Reshaping a nanobody interface on Csm2

The surface this nanobody covers on the CRISPR system Cms protein Csm2 of Cruoricaptor ignavus is largely helical, with loops alongside. Tyrosines lie among lysines and acidic residues, and the loops offer polar side chains and exposed backbone.

Target sequence: MPTMTEMANDVKTKYFSQTFDNLLKLGDSEKAKDMDIDKTFKDIEGFIEYTYATNNPNRKQESITTHQLRNVFSKIVGVKEVSELKMIRPNLAYISARQSNKKAKEFMSFVDLLIQNVNSKEQLESFKKTMEAFVAYHKFHK

Starting nanobody: EVQLVESGGGVVQPGGSLRLSCVASRIIFRPYDMAWYRQTPGNQRDWLATIIFRGSANYADSVKGRFTVSRDNAKNTVYLQMNSLRPEDTALYYCRDLGDDYWGQGTLVTVSS

Here is the predicted structure of the unmutated complex.
Amino acid sequence: MPTMTEMANDVKTKYFSQTFDNLLKLGDSEKAKDMDIDKTFKDIEGFIEYTYATNNPNRKQESITTHQLRNVFSKIVGVKEVSELKMIRPNLAYISARQSNKKAKEFMSFVDLLIQNVNSKEQLESFKKTMEAFVAYHKFHK
Amino acid sequence: EVQLVESGGGVVQPGGSLRLSCVASRIIFRPYDMAWYRQTPGNQRDWLATIIFRGSANYADSVKGRFTVSRDNAKNTVYLQMNSLRPEDTALYYCRDLGDDYWGQGTLVTVSS
Repeated sequence: MPTMTEMANDVKTKYFSQTFDNLLKLGDSEKAKDMDIDKTFKDIEGFIEYTYATNNPNRKQESITTHQLRNVFSKIVGVKEVSELKMIRPNLAYISARQSNKKAKEFMSFVDLLIQNVNSKEQLESFKKTMEAFVAYHKFHK
Repeated sequence: EVQLVESGGGVVQPGGSLRLSCVASRIIFRPYDMAWYRQTPGNQRDWLATIIFRGSANYADSVKGRFTVSRDNAKNTVYLQMNSLRPEDTALYYCRDLGDDYWGQGTLVTVSS
């Protein structure tokens, strides 16, 4: 079983190799001018489609559900300070450990990696925009 | 279940080009993300590139600028165009369905004089 760090880094490599840093800049209008926003949202969409989509009806339970995604988002949306966000990490690790669903574990691990890289209020707001995009693309493909 | 068949491997001189294909068969209801990997004897498979359904791609630093991944969704096929090939590109090349984690059997690329 890969570790949370290994799962998160695998997602970063396969889906966000060129755009990972952008996920924490979306809410900063000055930094957003210098990024390829379209590619960033395409990478988000591709990752979220991976977490939901399957060509095998016998593997539907191996996909993240809207309920699981909303649970993660609800813990994050009201956070106002970076320190409050860091305090959520043990709860995310607990939730991830209880998942039998590989894609849910990968998603939780990647969210934890993003949180680890949030060190300013601007990045916190950008992280929230990224989480909003995750929810939005999941609802669209459901 | 999805079956993946790679083709297009062969022997090529340094500086040459090859185009690999990966055909997905069986019932494919939703488009899904695909990746290319390669493996040399005694080593783990190395990720090279990912292409999502809508065509956006990500590349490993070792191949960026030399390799291009593309797809033809009507044919359920993903391609890897390999240019400026080097002897260190000699490997068994695999495609992988990231969504349901299926692998092909691989196609051999040998780059030598």

Every structure and binding outcome here is computed rather than measured. Numbering is sequential along each chain, with no antibody scheme applied. Each round makes substitutions in the parent, meaning the best design so far.

Round 1 makes S56T/N58S in CDR2. Ser56 hydrogen-bonds to target Lys39 and Asp43 and rests on Lys42, while Asn58 bonds to target Ser17 and the Tyr15 backbone. Incorporating the pair is predicted to reduce affinity sharply, so the parent stays. The variant has no reliable placement on the target. Disturbed hydrogen bonding is plausible, but neither substitution can be singled out.

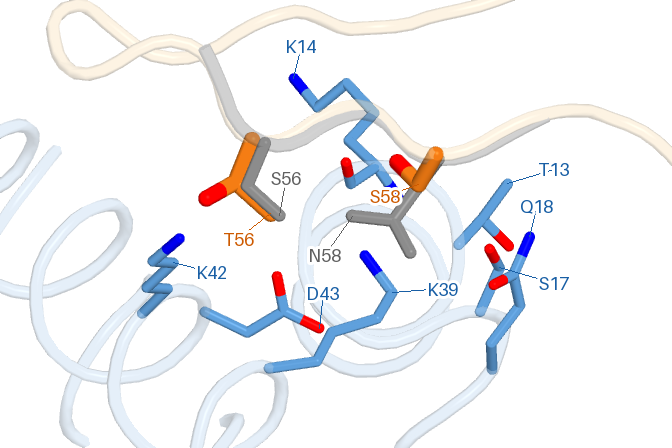
S56T/N58S laid onto the parent's pose near target Ser17, Lys39 and Asp43, with old side chains gray, new ones orange and target residues blue. The close-ups each come from a single predicted structure, whose polar contacts are dashed; some don't hold up in repeat predictions, and the text doesn't count them.

Round 2 tries I52T/D100Y. Ile52 in CDR2 lies against target Tyr15, Lys42 and Gly46, and Asp100 in CDR3 hydrogen-bonds to target Thr54 and the Asn55 backbone. Set against the parent, the variant is far inferior in predicted binding and is dropped. Its binding geometry is too uncertain to show what either new residue does.

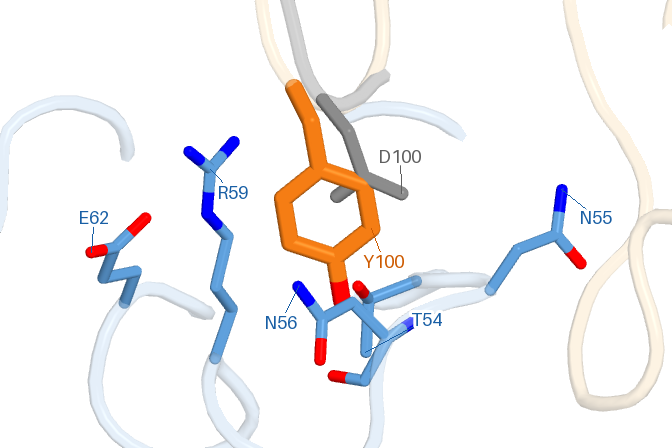
D100Y laid onto the parent's pose beside target Thr54, Asn55 and Arg59.

Round 3 makes S56V alone, removing the hydroxyl that bonds to target Lys39 and Asp43. The prediction marks this as probably a worse binder, and serine stays. No trustworthy complex emerges, though a branched, nonpolar side chain seems ill suited to such charged neighbours.

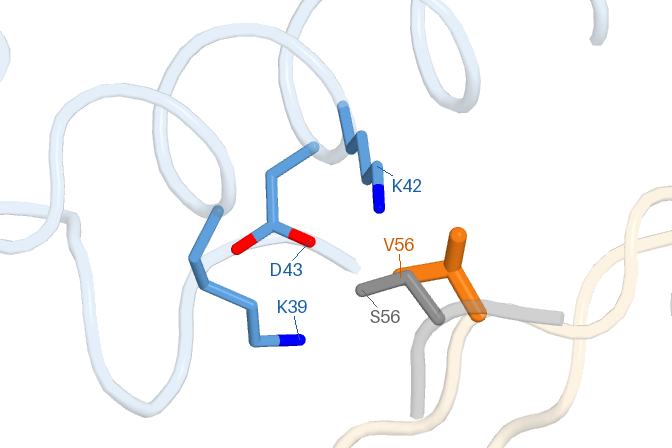
S56V beside target Lys39, Lys42 and Asp43.

Round 4 makes A57L at the next CDR2 position, where alanine reaches target Lys39 through a backbone hydrogen bond. Introduced into this parent, it is a predicted setback and is not kept. The variant cannot be placed with confidence, and since leucine has the same backbone, the contacts leave the result unexplained.

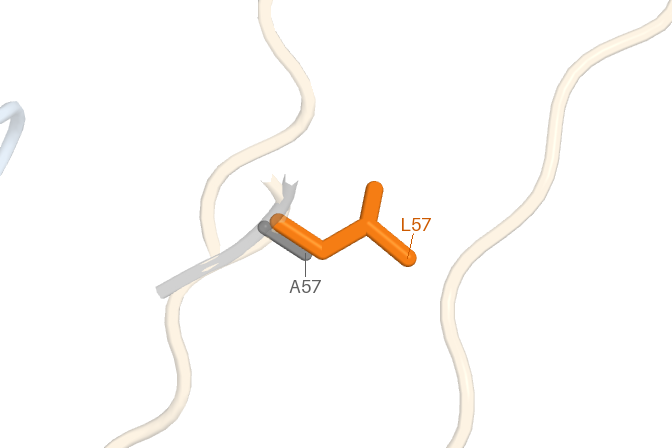
A57L, with no target residue close enough to be drawn.

Round 5 combines R54W/S56R/Y102L. Arg54 in CDR2 forms salt bridges with target Glu45 and Glu49, Ser56 bonds to target Lys39 and Asp43, and Tyr102 in CDR3 has no persistent partner. The calculations indicate that the combination strongly disfavors complex formation, and the parent stands. There is no dependable pose to inspect. Lost salt bridges and an arginine placed near target lysines are both possible causes.

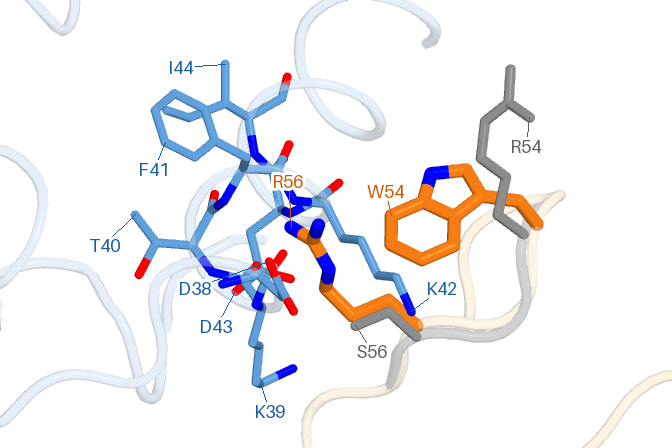
R54W/S56R laid onto the parent's pose near target Lys39, Lys42 and Asp43.

Round 6 makes I52T/F53R in CDR2. Ile52 sits against target Tyr15, Lys42 and Gly46, whereas Phe53 only grazes target Glu49. Incorporating these is expected to boost affinity, and the variant becomes the parent. Thr52 keeps the contacts with Tyr15 and Gly46, Arg53 forms a salt bridge with Glu49, and binder Asn58 gains a hydrogen bond to target Asp43. Pairing a positive charge with the glutamate is a likely benefit, although the two substitutions are not tested separately.

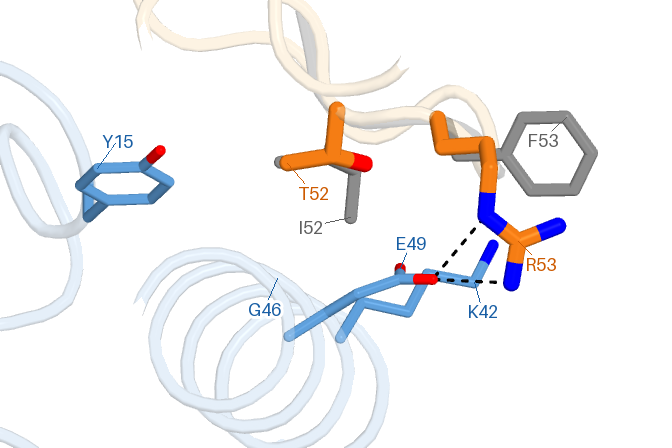
I52T/F53R with target Tyr15, Lys42, Gly46 and Glu49.

Round 7 tries I28Q/L98W. Ile28 in CDR1 brushes target Asn55 and Pro57, and Leu98 in CDR3 nestles among target Lys14, Tyr15 and Tyr50. Compared with the parent, modelled binding is inferior, so neither is kept. Gln28 rests on Pro57, and Trp98 extends the leucine's contacts to target Asp10. However, the binder loses the Arg53 salt bridge and hydrogen bonds from Thr50 and Asn58, suggesting that the bulky indole may push CDR2 out of position.

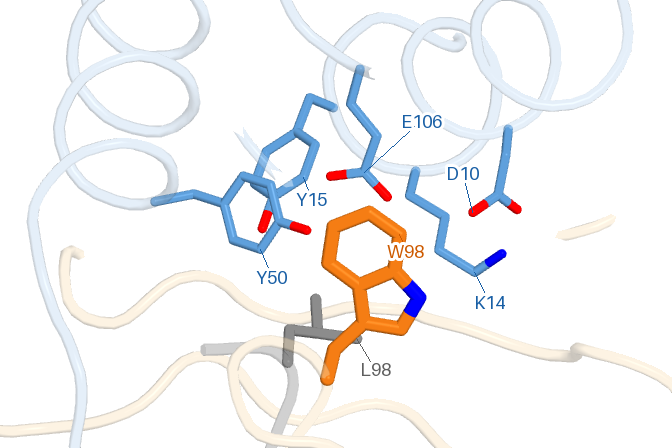
L98W among target Asp10, Lys14, Tyr15 and Tyr50.

Round 8 makes D33V/D100Y. Asp33 in CDR1 hydrogen-bonds to target Tyr15 but sits near the like charge of Glu49, and binder Asp100 bonds to target Thr54 and Asn55. The prediction reads as probably a neutral change, and the parent remains. Val33 touches target Tyr15 and Tyr50, while Tyr100 lies on Thr54 and Asn55 without the hydrogen bonds. A gain at one site may offset a loss at the other.

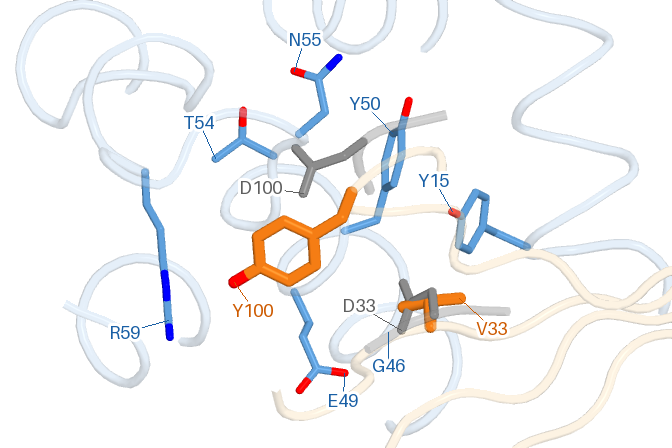
D33V/D100Y with target Tyr15, Glu49, Tyr50, Thr54 and Asn55.

Round 9 makes T50A in CDR2, where threonine touches target Lys14 and hydrogen-bonds to its backbone. In this parent the substitution is a setback for predicted binding, and threonine stays. Alanine still touches Lys14 but lacks the hydroxyl, which probably accounts for the decline, even though binder Asn58 picks up a bond to that backbone.

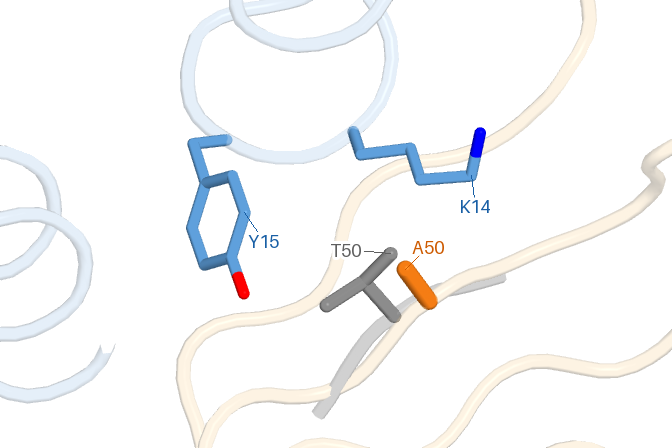
T50A beside target Lys14 and Tyr15.

Round 10 makes R96W/D101E in CDR3. Arg96 lies near the like charges of target Lys14 and Lys102, and Asp101 scarcely reaches Lys102. By calculation, the pair disfavors complex formation and is discarded. Glu101 forms a salt bridge with Lys102, but Trp96 finds no lasting contact, and binder Arg30, Asn58 and Gly99 lose hydrogen bonds. Those losses apparently outweigh the better charge match.

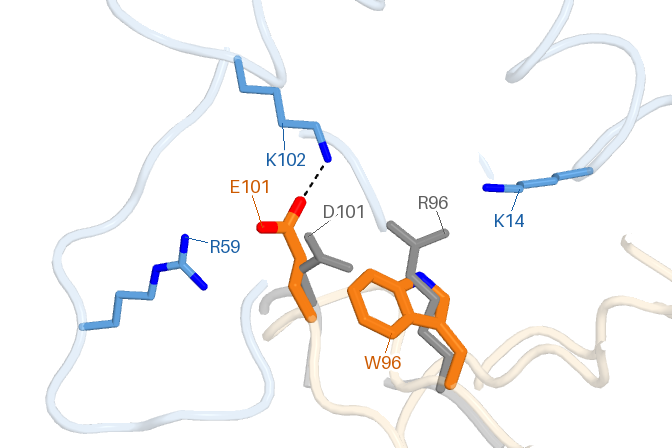
R96W/D101E with target Lys14, Arg59 and Lys102.

Round 11 makes D33A alone, removing the carboxylate that bonds to target Tyr15 and sits near Glu49. Incorporating alanine is predicted to raise affinity, and it is carried forward. Ala33 still touches Tyr15, and binder Tyr32 now settles against Glu49. Relief of charge repulsion seems to be worth more than the hydrogen bond.

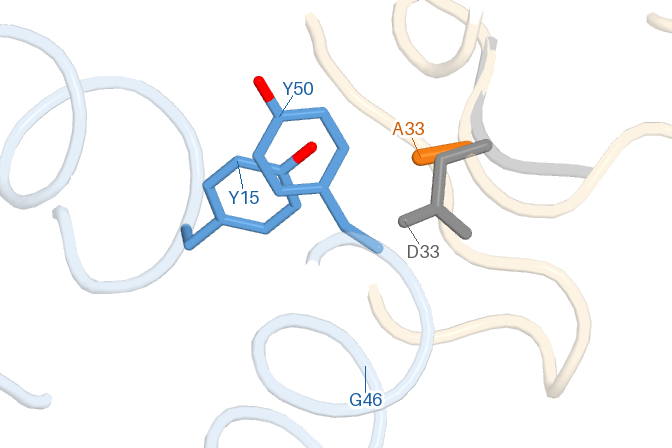
D33A beside target Tyr15, Gly46 and Tyr50.

Round 12 tries A33L/G55A. Ala33 rests on target Tyr15, and Gly55 in CDR2 just skims target Lys42. Set against the parent, the variant is essentially indistinguishable in computed binding and is not adopted. Leu33 also reaches target Gly46 and Tyr50, while Ala55 has no stable contact. Position 33 appears to have room for more bulk, with no evident reward in this pairing.

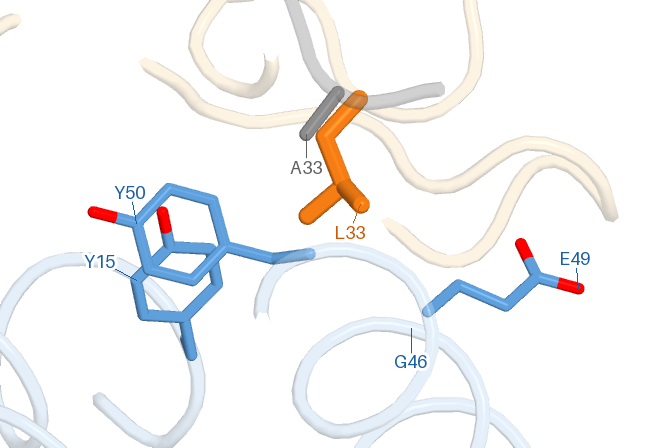
A33L with target Tyr15, Gly46, Glu49 and Tyr50.

Round 13 makes L98I, at a leucine now resting on target Tyr50. The computed verdict is probably a worse binder, so leucine stays. Ile98 keeps that contact, but binder Ala33 leaves target Tyr15 and binder Thr50 loses its bond to the target Lys14 backbone. Branching closer to the main chain may change how the neighbouring loops sit.

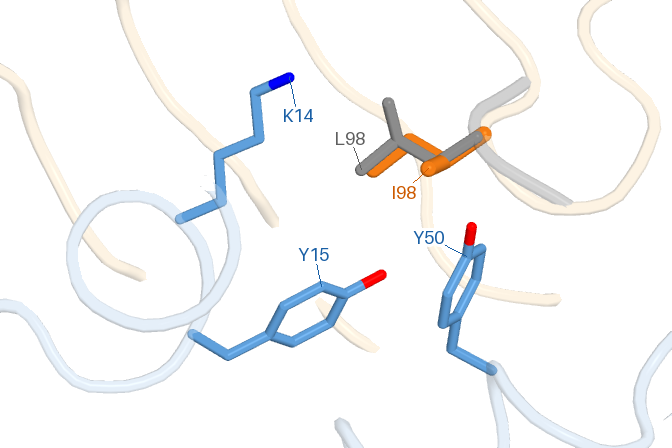
L98I beside target Lys14, Tyr15 and Tyr50.

Round 14 makes I28L in CDR1, where isoleucine now lies against target Pro57. Introduced here, it is an improvement in predicted binding and gives the new parent. Leu28 makes only glancing contact with target Asn55, so the contacts do not explain the gain.

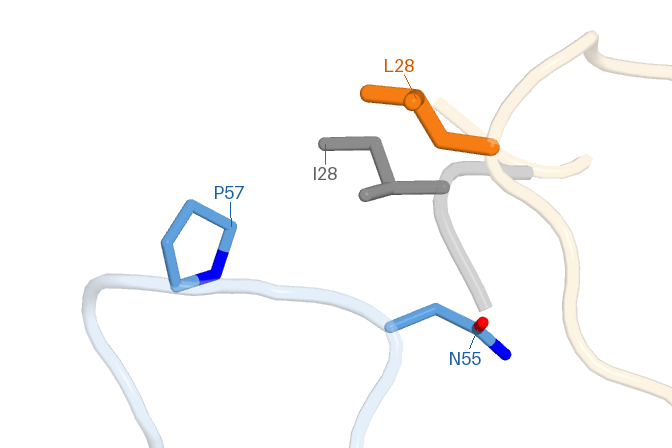
I28L near target Asn55 and Pro57.

Round 15 makes N58H. Asn58 hydrogen-bonds to the target backbone at Tyr15 and Ser17 and to the side chains of Ser17 and Asp43. The calculations indicate that histidine strongly disfavors the complex, and asparagine stays. His58 retains much of that bonding and adds packing, but binder Tyr37 and Thr50 lose their bonds to target Lys14, and binder Ala57 its bond to target Lys39. The larger ring probably fits only at its neighbours' expense.

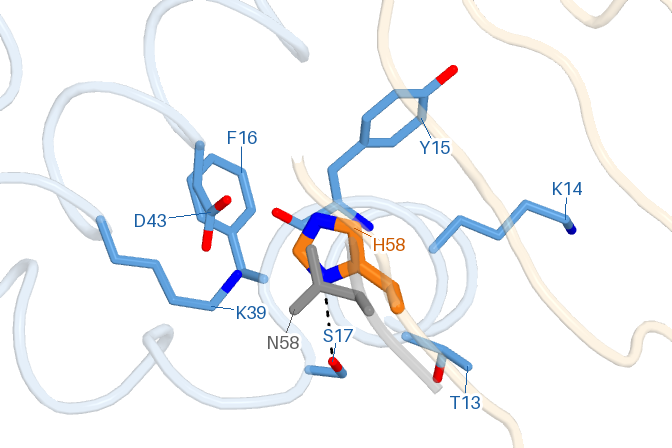
N58H among target Lys14, Tyr15, Ser17, Lys39 and Asp43.

Round 16 combines Y32T/S56D/A57L. Tyr32 in CDR1 lies on target Glu49, Ala53 and Thr54. Ser56 bonds to target Lys39 and Asp43, and the Ala57 backbone to Lys39. Incorporating all three is expected to boost affinity, and they are carried forward. Thr32 hardly meets the target, Leu57 keeps the backbone bond, and Asp56 forms a salt bridge with Lys39 despite nearby Asp43. Binder Asp101 also pairs with target Lys102. The new salt bridges may be responsible, but no single substitution can take the credit. A57L was unfavorable alone, so its cost is either outweighed or dependent on context.

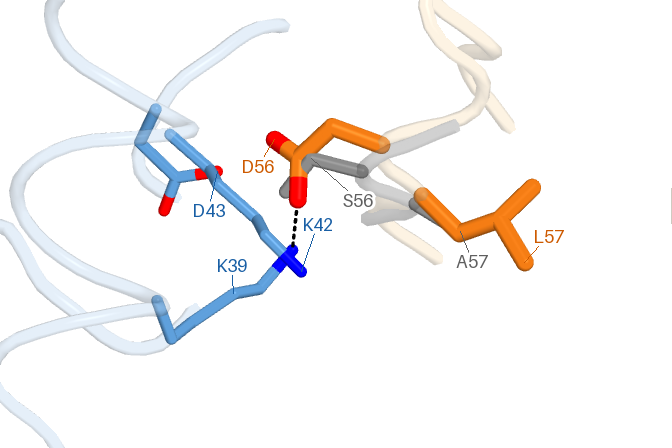
S56D/A57L beside target Lys39, Lys42 and Asp43.

Round 17 makes L28I/L57I/D100I. Leu28 touches target Asn55, the Leu57 backbone bonds to target Lys39, and Asp100 hydrogen-bonds to target Thr54, Asn55 and, through its own backbone, Arg59. Against the parent, predicted binding is far inferior, and the variant is dropped. Ile57 keeps its bond, Ile28 only brushes Asn55, and Ile100 rests on Asn55 with no hydrogen bonds. Binder Arg30 and Gly99 also lose backbone bonds. Weaker polar anchoring on this target loop is a plausible cause, though the variant also reverses the favorable I28L.

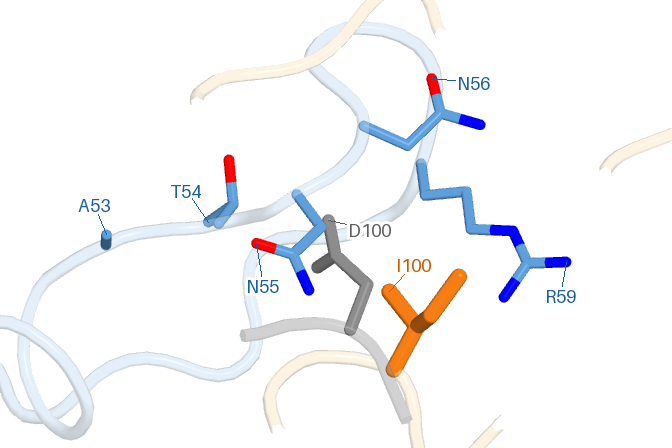
D100I with target Thr54, Asn55 and Arg59.

The best design is therefore the one from round 16, carrying I28L/Y32T/D33A/I52T/F53R/S56D/A57L. It is predicted to bind far better than the start, and its interface is modelled with confidence.

Final nanobody: EVQLVESGGGVVQPGGSLRLSCVASRILFRPTAMAWYRQTPGNQRDWLATITRRGDLNYADSVKGRFTVSRDNAKNTVYLQMNSLRPEDTALYYCRDLGDDYWGQGTLVTVSS

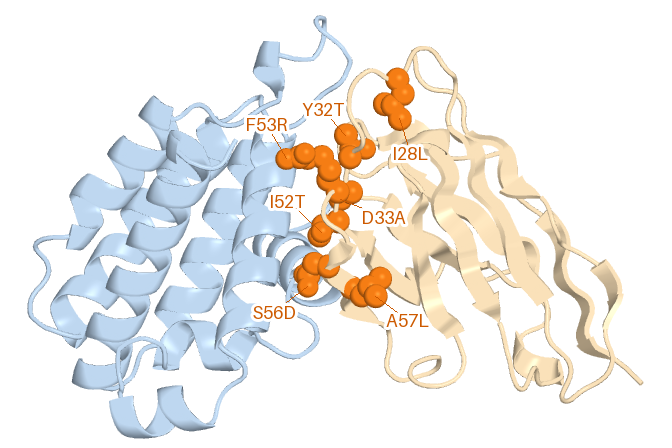
The final complex, with the target pale blue, the binder pale orange and side chains that differ from the start as orange spheres.

The predictions favor a binder whose CDR2 matches the charges on the target helix, with Arg53 and Arg54 facing target Glu49 and Glu45, and a small polar or acidic residue at 56 facing target Lys39. Compact hydrogen-bonding side chains hold the rest: Thr50 on the target Lys14 backbone, Asn58 between target Ser17 and Asp43, and probably Asp100 at target Thr54 and Asn55, although tyrosine there is tolerated in one combination. Leucine is preferred at binder position 98, against target Lys14 and Tyr50, and also at 28, while alanine suffices at 33.

The same predictions argue against an acid at binder position 33, a nonpolar branched residue at 56, loss of the Thr50 hydroxyl, and larger rings at 58 and probably 98. On this surface, added packing tends not to pay when it costs hydrogen bonds nearby.